The target is a cupin domain-containing protein from Bacillota.

Target sequence: MYGKGRAFTHCTLQPGCSIGFHLHENESETYYIYSGTGEFNDNGVISTVSAGDVTFTGAGEGHGLKNIGSEPLEFIALILYK

Starting antibody Fv, numbered sequentially along each chain: VH: QVQLVQSGAEVKKPGSSVKVSCKASGGTFSNSAVSWVRQAPGQGLEWMGWIMTVDGTTNYAQKFQGRVIITADESSNTAYMELNSLKSEDTAVYYCAKSPSFIFRLNKPPRYRFPLIWGQGTMVTVSS VL: DIVLTQTPLSLPVSLGDQASISCRSSQSLLDSDGDNQLHWYLQKPGQSPKLLIYKGSNRLSGVPDRFSGSGSGTDFTLKISRVEAEDLGVYFCSQTLNPRSVTFGAGTKLELK

Backbone model:
Amino acid sequence: MYGKGRAFTHCTLQPGCSIGFHLHENESETYYIYSGTGEFNDNGVISTVSAGDVTFTGAGEGHGLKNIGSEPLEFIALILYK
Amino acid sequence: QVQLVQSGAEVKKPGSSVKVSCKASGGTFSNSAVSWVRQAPGQGLEWMGWIMTVDGTTNYAQKFQGRVIITADESSNTAYMELNSLKSEDTAVYYCAKSPSFIFRLNKPPRYRFPLIWGQGTMVTVSS
Amino acid sequence: DIVLTQTPLSLPVSLGDQASISCRSSQSLLDSDGDNQLHWYLQKPGQSPKLLIYKGSNRLSGVPDRFSGSGSGTDFTLKISRVEAEDLGVYFCSQTLNPRSVTFGAGTKLELK
């Protein structure tokens, strides 16, 4: 990542699994959803996300993601430093 | 936690301009809408406009079209609202507010997002 | 512009009362995804507005469950099941359906009798 980030990874959440709400300090995180259906928590505001959706969480903000579908939720996570 | 910190109170003469700043402390404005909303003493909330930080697109309330300029400076994490040709009825507290980051959706327009995080407000008094 | 009409404009209560505030829109706020673009804010004296309910009925995380939003299309209601002192202030509804025209209702002042 040329010192500009720490993650560019393929992630999978099985049905009912989640990434709990957490804060990012001095970094951002982007999720690109390429299959499945998720519930995205964006600083307490809940949105449904599906294939083709891109989320962004900036430094000083928090987010979470839960698989609310019956199929695996597949996404790319990108973490960049502020 | 991101906080919006606005510039201090201002006293202005009619016909002049004011530029209020709104800095995202502990976070960023990235991929959100930044709204400006004012409240005259004892009155309700009046939306002035917003800027989409992803591309700088602005929308202004018709009442303020031609008098308001909303900008954002990504390098300083600061949004600005400039109101020109001030009148006594422009005396108000001016708030900035950040939406949640919007979600890009394939084959659907991005949904415009509601104000979530508000600044402390900036009192602007317009008097002779 | 979309006009939001709140009733009542003043709502005197005793602590522990149930409170109900109406917001009516001049046109439907239901968007093409089936979401109502209607939100509720509370402004306590001397403070900035704070979001309580988004998209008609969704409580922001951390908002007590005594607050509930209901309604669809043109008619919306905010209810408080048991008013507490911290709930006093002015409640605003707001719509974000039209990107060129965000509006607020005139406000409902929740105050002690």
């Amino acid at each position: 990542m040329y010192g500009k980030g720490r993650a560019f990874t393929h992630c999978t959440l099985q049905p009912g699994c989640s990434i709990g709400f957490h804060l990012h300090e001095n970094e951002s995180e982007t999720y690109y959803i390429y299959s499945g259906t998720g519930e995205f928590n964006d600083n307490g505001v809940i949105s449904t996300v599906s294939a083709g959706d891109v989320t962004f969480t900036g430094a000083g903000e928090g987010h979470g993601l839960k698989n609310i579908g019956s199929e695996p939720l597949e996404f790319i996570a990108l973490i960049l430093y502020k | 936690q991101v906080q919006l910190v606005q510039s201090g109170a201002e006293v202005k003469k009619p016909g002049s301009s004011v530029k209020v700043s709104c800095k995202a402390s502990g976070g960023t404005f990235s991929n959100s809408a930044v709204s400006w909303v004012r409240q005259a003493p004892g009155q309700g909330l009046e939306w002035m406009g917003w800027i989409m930080t992803v591309d700088g697109t602005t929308n202004y309330a018709q009442k303020f079209q031609g008098r308001v300029i909303i900008t954002a400076d990504e390098s300083s994490n600061t949004a600005y609202m400039e109101l020109n040709s001030l009148k006594s009825e422009d005396t108000a507290v001016y708030y900035c507010a950040k939406s949640p980051s919007f979600i890009f959706r394939l084959n659907k327009p991005p949904r415009y997002r509601f104000p979530l995080i508000w600044g402390q407000g900036t009192m602007v008094t317009v008097s002779s | 512009d979309i006009v939001l009409t709140q009733t009542p404009l003043s709502l005197p209560v005793s602590l522990g009362d149930q409170a109900s505030i109406s917001c009516r829109s001049s046109q439907s706020l239901l968007d093409s995804d089936g979401d109502n673009q209607l939100h509720w804010y509370l402004q306590k004296p001397g403070q900035s507005p704070k979001l309580l309910i988004y998209k008609g009925s969704n409580r922001l995380s951390g908002v007590p469950d005594r607050f509930s939003g209901s309604g669809s299309g043109t008619d919306f209601t905010l209810k408080i099941s048991r008013v507490e002192a911290e709930d006093l202030g002015v409640y605003f509804c707001s719509q974000t359906l039209n990107p060129r025209s965000v509006t607020f209702g005139a406000g409902t002042k929740l105050e002690l009798k």

All structures and binding outcomes here are computed rather than measured.

## Variant 1

The heavy-chain change p.Ile103Ala shortens a CDR-H3 side chain that rests against target Val49, Asp53 and Thr55. The variant is predicted to bind worse than the parent sequence, meaning the best design so far. No reliable bound structure emerges, but alanine probably leaves this strand surface poorly covered. Ile103 stays.

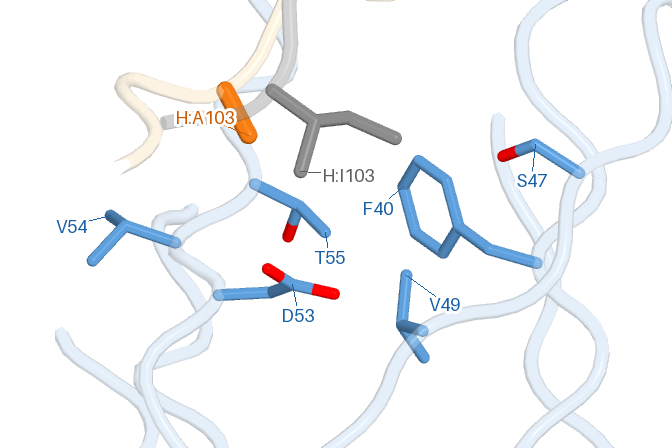
Heavy-chain p.Ile103Ala, with the old side chain gray, the new one orange, and target Val49, Asp53, Thr55 and their neighbors blue. The close-ups each come from a single predicted structure, whose polar contacts are dashed; the text counts only contacts that most of the models share.

## Variant 2

Heavy-chain p.Leu106Arg and p.Leu116His alter CDR-H3, where Leu106 grazes target Gly52 and Leu116 lies against target Val45. The pair is a predicted gain for binding and joins the parent sequence.

His116 reaches target Asn43 as well as Val45, and Arg106 brushes target Gly52 and Asp53. Heavy-chain Arg105 gains a salt bridge to target Asp53 and a hydrogen bond to the target Thr48 backbone, while heavy-chain Thr28 gains a backbone bond to target Ala59. Polar side chains may suit these partly polar surroundings, though neither change can be credited alone.

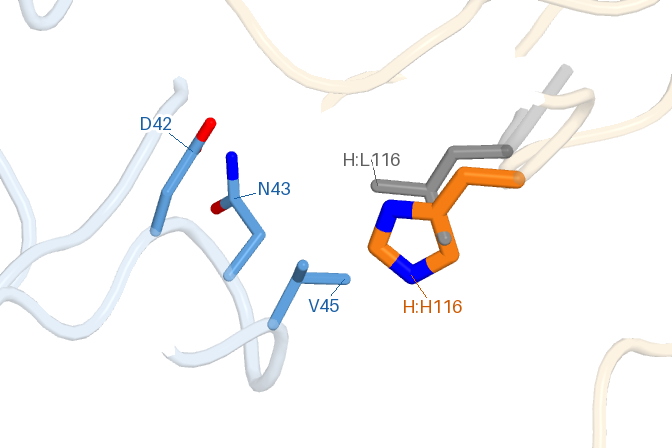
Heavy-chain p.Leu116His beside target Asp42, Asn43 and Val45.

## Variant 3

Heavy-chain p.Gly26Asn replaces a CDR-H1 glycine that skims target Ala59 and Gly60, and p.Pro100Ile replaces a CDR-H3 proline seated on target Val45. The variant is expected to bind less tightly than the parent sequence and is dropped.

Ile100 adds contact with target Asp42 and Asn26 grazes target Glu61, but three hydrogen bonds disappear elsewhere while one forms. Replacing glycine and proline may disturb the shapes of the loops.

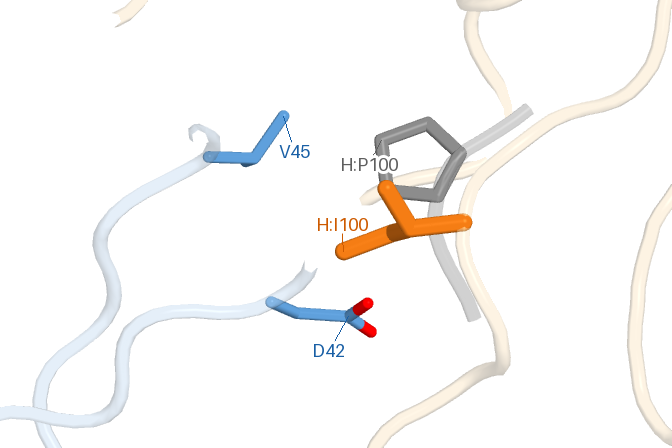
Heavy-chain p.Pro100Ile beside target Asp42 and Val45.

## Variant 4

Heavy-chain p.Phe114Leu removes a CDR-H3 ring that leans on target Val45. The prediction is reduced binding, so Phe114 stays. Leucine makes no lasting contact, and the bonds that heavy-chain Thr28 and Arg105 gain in variant 2 vanish. The smaller side chain probably cannot reach the valine.

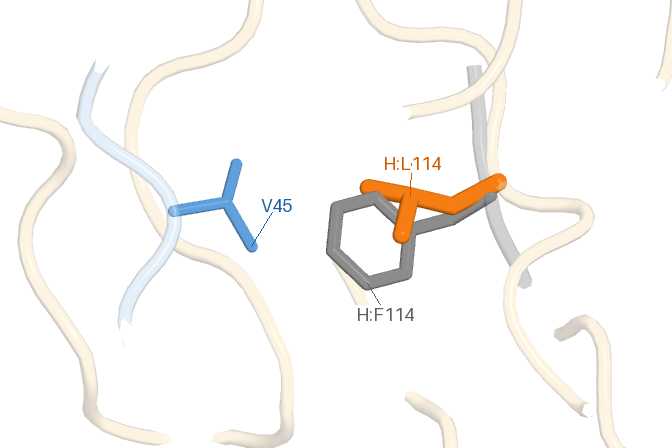
Heavy-chain p.Phe114Leu beside target Val45.

## Variant 5

Heavy-chain p.Phe104Tyr adds a hydroxyl to a CDR-H3 residue whose backbone hydrogen-bonds to that of target Val54. The swap is predicted to leave an equally good binder and is not kept. The backbone bond survives, which may explain the tolerance, although heavy-chain Arg105 loses its salt bridge.

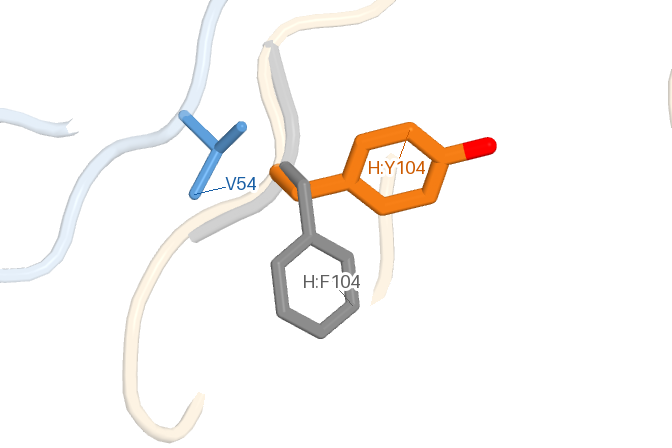
Heavy-chain p.Phe104Tyr beside target Val54.

## Variant 6

Heavy-chain p.Ser32His enlarges a CDR-H1 residue with no consistent target contact. The variant is predicted to bind better and becomes the parent sequence.

His32 only brushes target Glu61, but heavy-chain Thr28 now rests against that glutamate and bonds to it through its backbone. Backbone bonds to target Ala59 and Gly60 are lost, as is packing between heavy-chain Ser30 and target Phe56. The benefit may come from the loop resettling around Glu61.

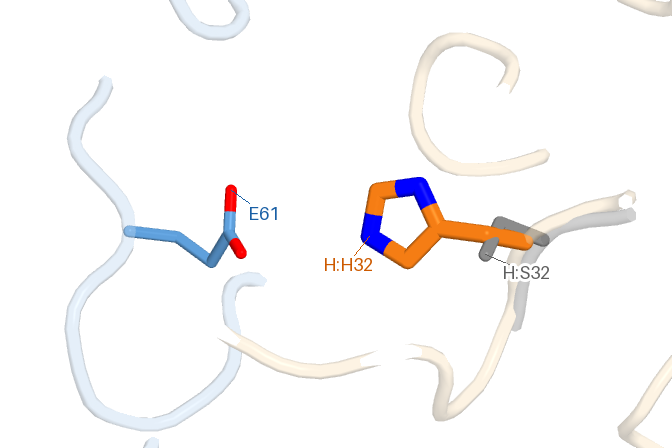
Heavy-chain p.Ser32His beside target Glu61.

## Variant 7

Heavy-chain p.Thr28Ser trims a residue touching target Gly58 and Glu61, while p.Tyr112Phe alters a CDR-H3 residue without steady contact. The pair is computed to be binding-neutral and is not kept. Ser28 retains the backbone bond to target Glu61. The lost packing there, and a lost bond from heavy-chain Ser101 to target Phe56, apparently cost little.

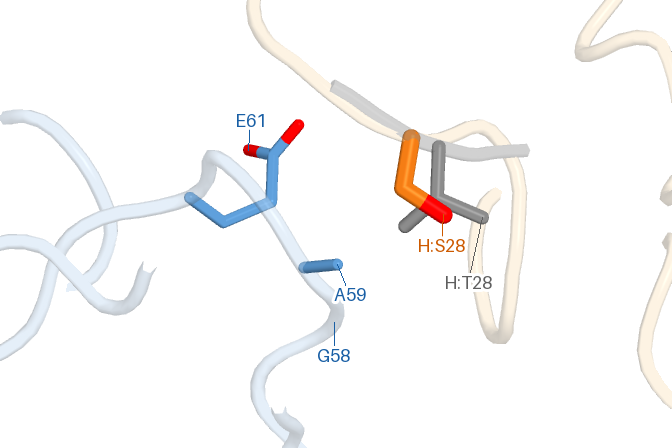
Heavy-chain p.Thr28Ser beside target Gly58, Ala59 and Glu61.

## Variant 8

Heavy-chain p.Ser30Ile in CDR-H1 and p.Phe102Ile in CDR-H3 replace residues that lightly touch target Phe56 and Val54, respectively. The variant is expected to bind more tightly than the parent sequence, and both changes are carried forward.

Ile30 settles against target Phe56, while Ile102 still only grazes Val54. Hydrophobic packing on the aromatic ring is a plausible reason, but neither change is tested alone.

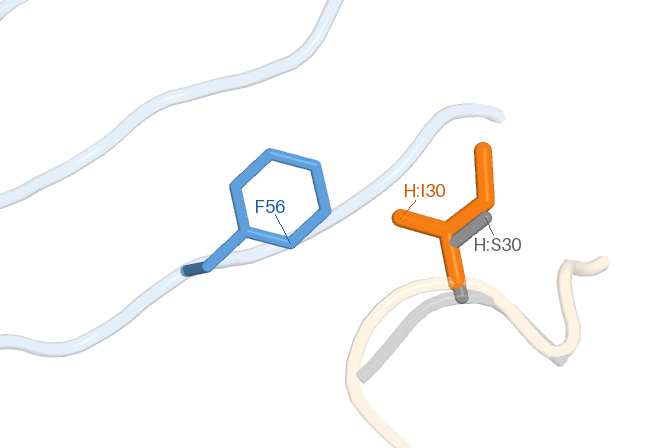
Heavy-chain p.Ser30Ile beside target Phe56.

## Variant 9

Light-chain p.Arg100Glu reverses the charge of a CDR-L3 residue that has no regular target contact. The prediction is unchanged binding, and the arginine stays. Glutamate finds no partner either, so the position probably lies too far away to matter.

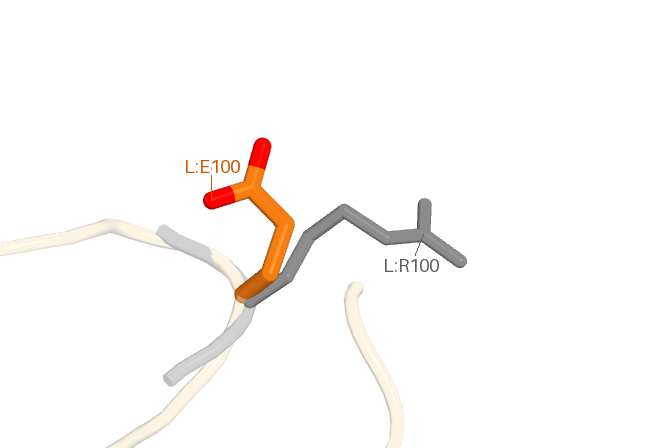
Light-chain p.Arg100Glu, with no target residue close enough to draw.

## Variant 10

Heavy-chain p.Ser101Tyr and p.Phe104His both alter CDR-H3. Ser101 hydrogen-bonds to target Asp42 and the target Phe56 backbone, and Phe104 pairs with the target Val54 backbone. The swaps are predicted to leave a far weaker binder and are dropped.

No dependable structure is available to explain the loss. Tyrosine may be too bulky for the serine's site, though histidine could also contribute.

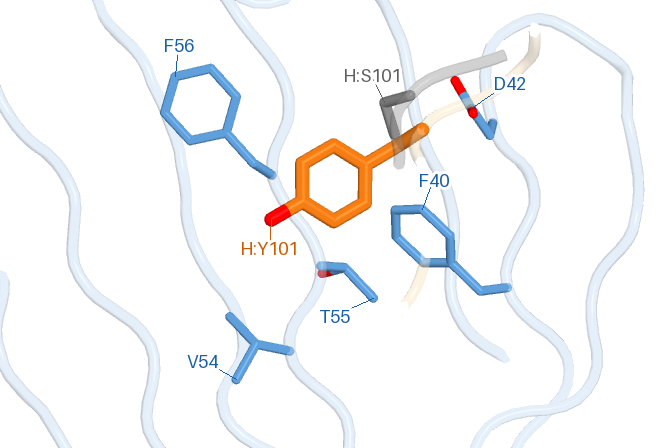
Heavy-chain p.Ser101Tyr among target Phe40, Asp42, Val54, Thr55 and Phe56.

## Variant 11

Heavy-chain p.Gly27Ile and p.Ile102Trp add bulk where Gly27 skims target Ala59, Gly60 and Glu61, and Ile102 grazes target Val54. The variant is predicted to bind far worse and is set aside.

Ile27 presses against target Gly60 and Glu61, but heavy-chain Thr28 loses its hold on target Gly58 and Glu61. Trp102 finds no stable contact, although heavy-chain Phe104 gains packing on Val54. Displacement of Thr28 may account for part of the loss.

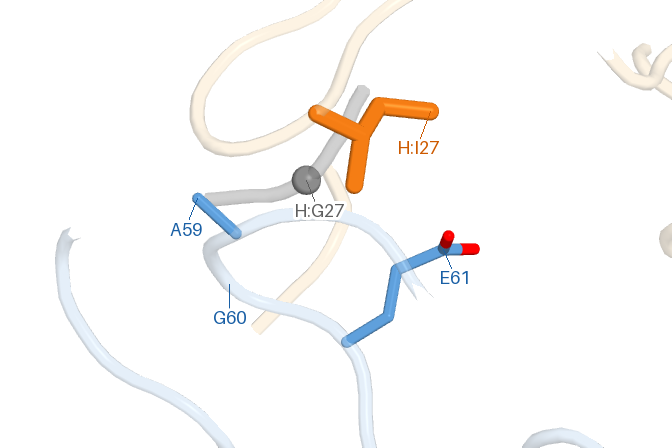
Heavy-chain p.Gly27Ile beside target Ala59, Gly60 and Glu61.

## Variant 12

Heavy-chain p.Asn31Val replaces a CDR-H1 residue lying on target Phe56, and p.Ser101Arg replaces the serine bonded to target Asp42 and Phe56. The pair is a large predicted loss for binding and is dropped.

Val31 keeps its contact. Arg101 forms a salt bridge with target Asp42 and hydrogen bonds with target Thr57 and Gly62, but gives up the bond to the Phe56 backbone. These richer contacts do not explain the outcome.

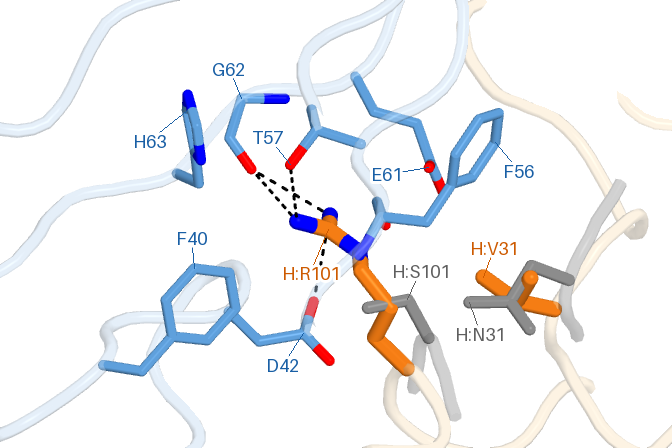
Heavy-chain p.Asn31Val and p.Ser101Arg near target Asp42, Phe56, Thr57 and Gly62.

## Variant 13

Heavy-chain p.Arg111Tyr replaces a CDR-H3 residue bonded to the target Thr48 backbone, and light-chain p.Leu60Phe enlarges a CDR-L2 residue covering target Gly44 and Val45. The variant is expected to bind about as well as the parent sequence, which is retained.

Phe60 covers the same residues, while Tyr111 loses contact. Heavy-chain Arg105 takes over the Thr48 bond and forms a salt bridge with target Asp53, perhaps compensating.

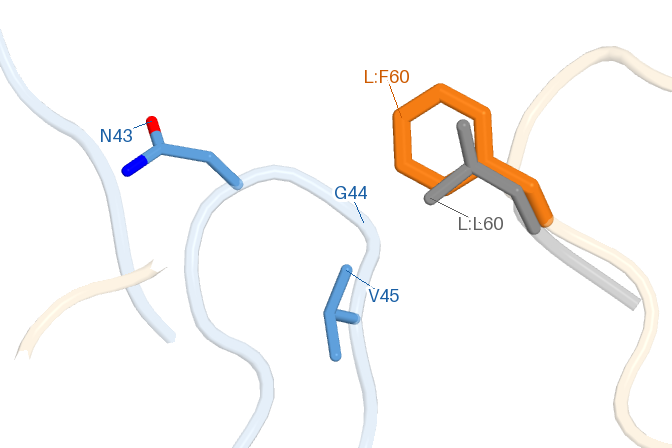
Light-chain p.Leu60Phe beside target Asn43, Gly44 and Val45.

## Variant 14

Heavy-chain p.Thr28Arg and p.Tyr112Thr replace the threonine holding target Gly58 and Glu61 and a tyrosine that now grazes target Ser47. The prediction is greatly reduced binding, so neither is kept.

Arg28 loses the threonine's contacts and sits near target Lys82, while Thr112 still grazes Ser47. Packing on target Asn43 and Val45 also thins. Lost anchoring and repulsion between positive charges are likely contributors.

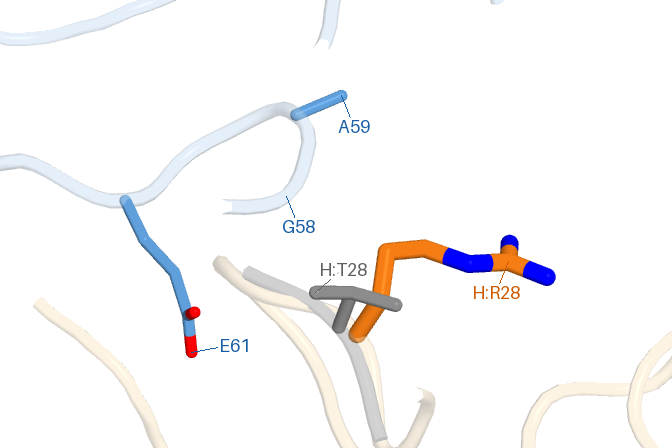
Heavy-chain p.Thr28Arg beside target Gly58, Ala59 and Glu61.

## Variant 15

Heavy-chain p.Asn31Ile and p.Phe104Leu alter residues that contact target Phe56 and the target Val54 backbone, respectively. The swaps are predicted to leave a far weaker binder and are dropped. Both contacts persist, but heavy-chain Ser101 loses a hydrogen bond to target Asp42. That may contribute, though it hardly explains so large a loss.

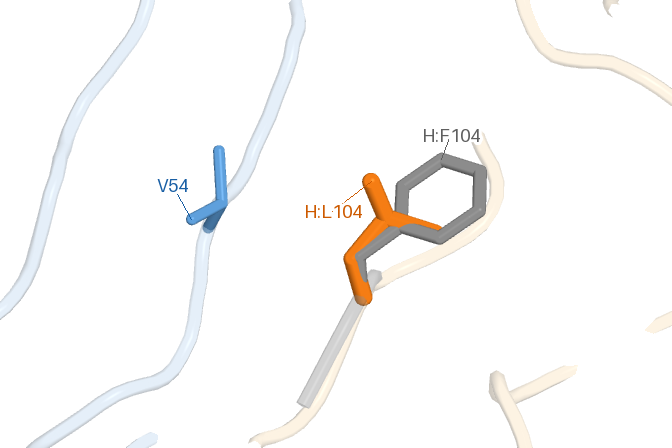
Heavy-chain p.Phe104Leu beside target Val54.

## Variant 16

Heavy-chain p.Ser101Arg, now alone, replaces the serine bridging target Asp42 and the Phe56 backbone. The variant is predicted to bind far worse, and Ser101 stays.

Arginine forms salt bridges with target Asp42 and Glu61, yet the Phe56 bond disappears, as does the bond from heavy-chain Thr28 to Glu61. This change could by itself account for variant 12. Together with variant 10, it suggests a site that suits a small polar residue, where complementary charge cannot make up for bulk.

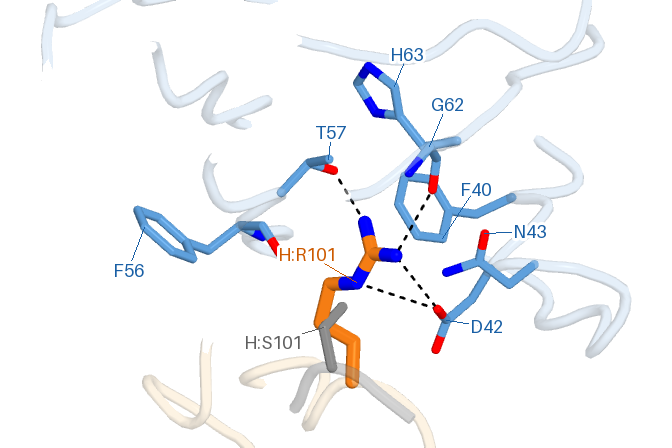
Heavy-chain p.Ser101Arg among target Phe40, Asp42, Phe56, Thr57 and Gly62.

## The resulting design

The best design is variant 8, carrying heavy-chain p.Ser30Ile, p.Ser32His, p.Phe102Ile, p.Leu106Arg and p.Leu116His. It is predicted to bind far better than the starting antibody, with moderate confidence in the modelled interface.

Final sequence: VH: QVQLVQSGAEVKKPGSSVKVSCKASGGTFINHAVSWVRQAPGQGLEWMGWIMTVDGTTNYAQKFQGRVIITADESSNTAYMELNSLKSEDTAVYYCAKSPSIIFRRNKPPRYRFPHIWGQGTMVTVSS VL: DIVLTQTPLSLPVSLGDQASISCRSSQSLLDSDGDNQLHWYLQKPGQSPKLLIYKGSNRLSGVPDRFSGSGSGTDFTLKISRVEAEDLGVYFCSQTLNPRSVTFGAGTKLELK

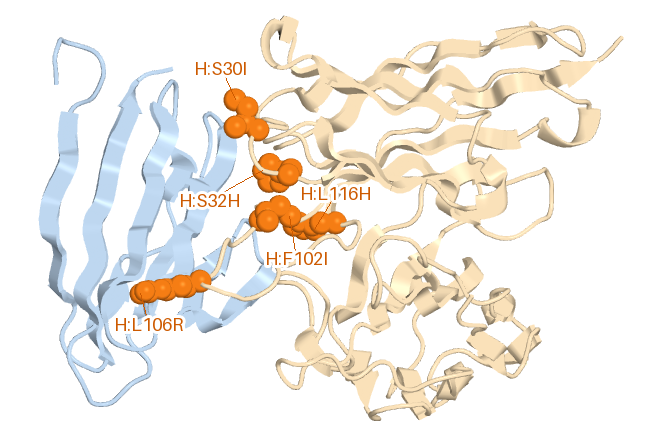
The final complex, with the target pale blue, the binder pale orange and the changed side chains as orange spheres.

The predictions favor a CDR-H3 fitted closely to the target's strands. In the heavy chain, that means small, polar Ser101 at target Asp42 and Phe56, hydrophobic Ile103 at target Val49, and aromatic Phe114 at target Val45, which Pro100 and light-chain Tyr54 and Leu60 also cover. Heavy-chain position 104 bonds to the target Val54 backbone and accepts phenylalanine or tyrosine.

In CDR-H1, the predictions favor threonine or serine at 28 and histidine at 32, near target Glu61. Heavy-chain Ile30 against target Phe56 and His116 against target Asn43 also look favorable, though each is supported only as half of a pair.

The clearest things to avoid are arginine at heavy-chain 101 and smaller side chains at 103 or 114. Paired changes also caution against bulk at heavy-chain 26 to 28, replacing Pro100, and branched hydrophobic residues at 31. Added contacts are no assurance of better predicted binding when they displace existing hydrogen bonds.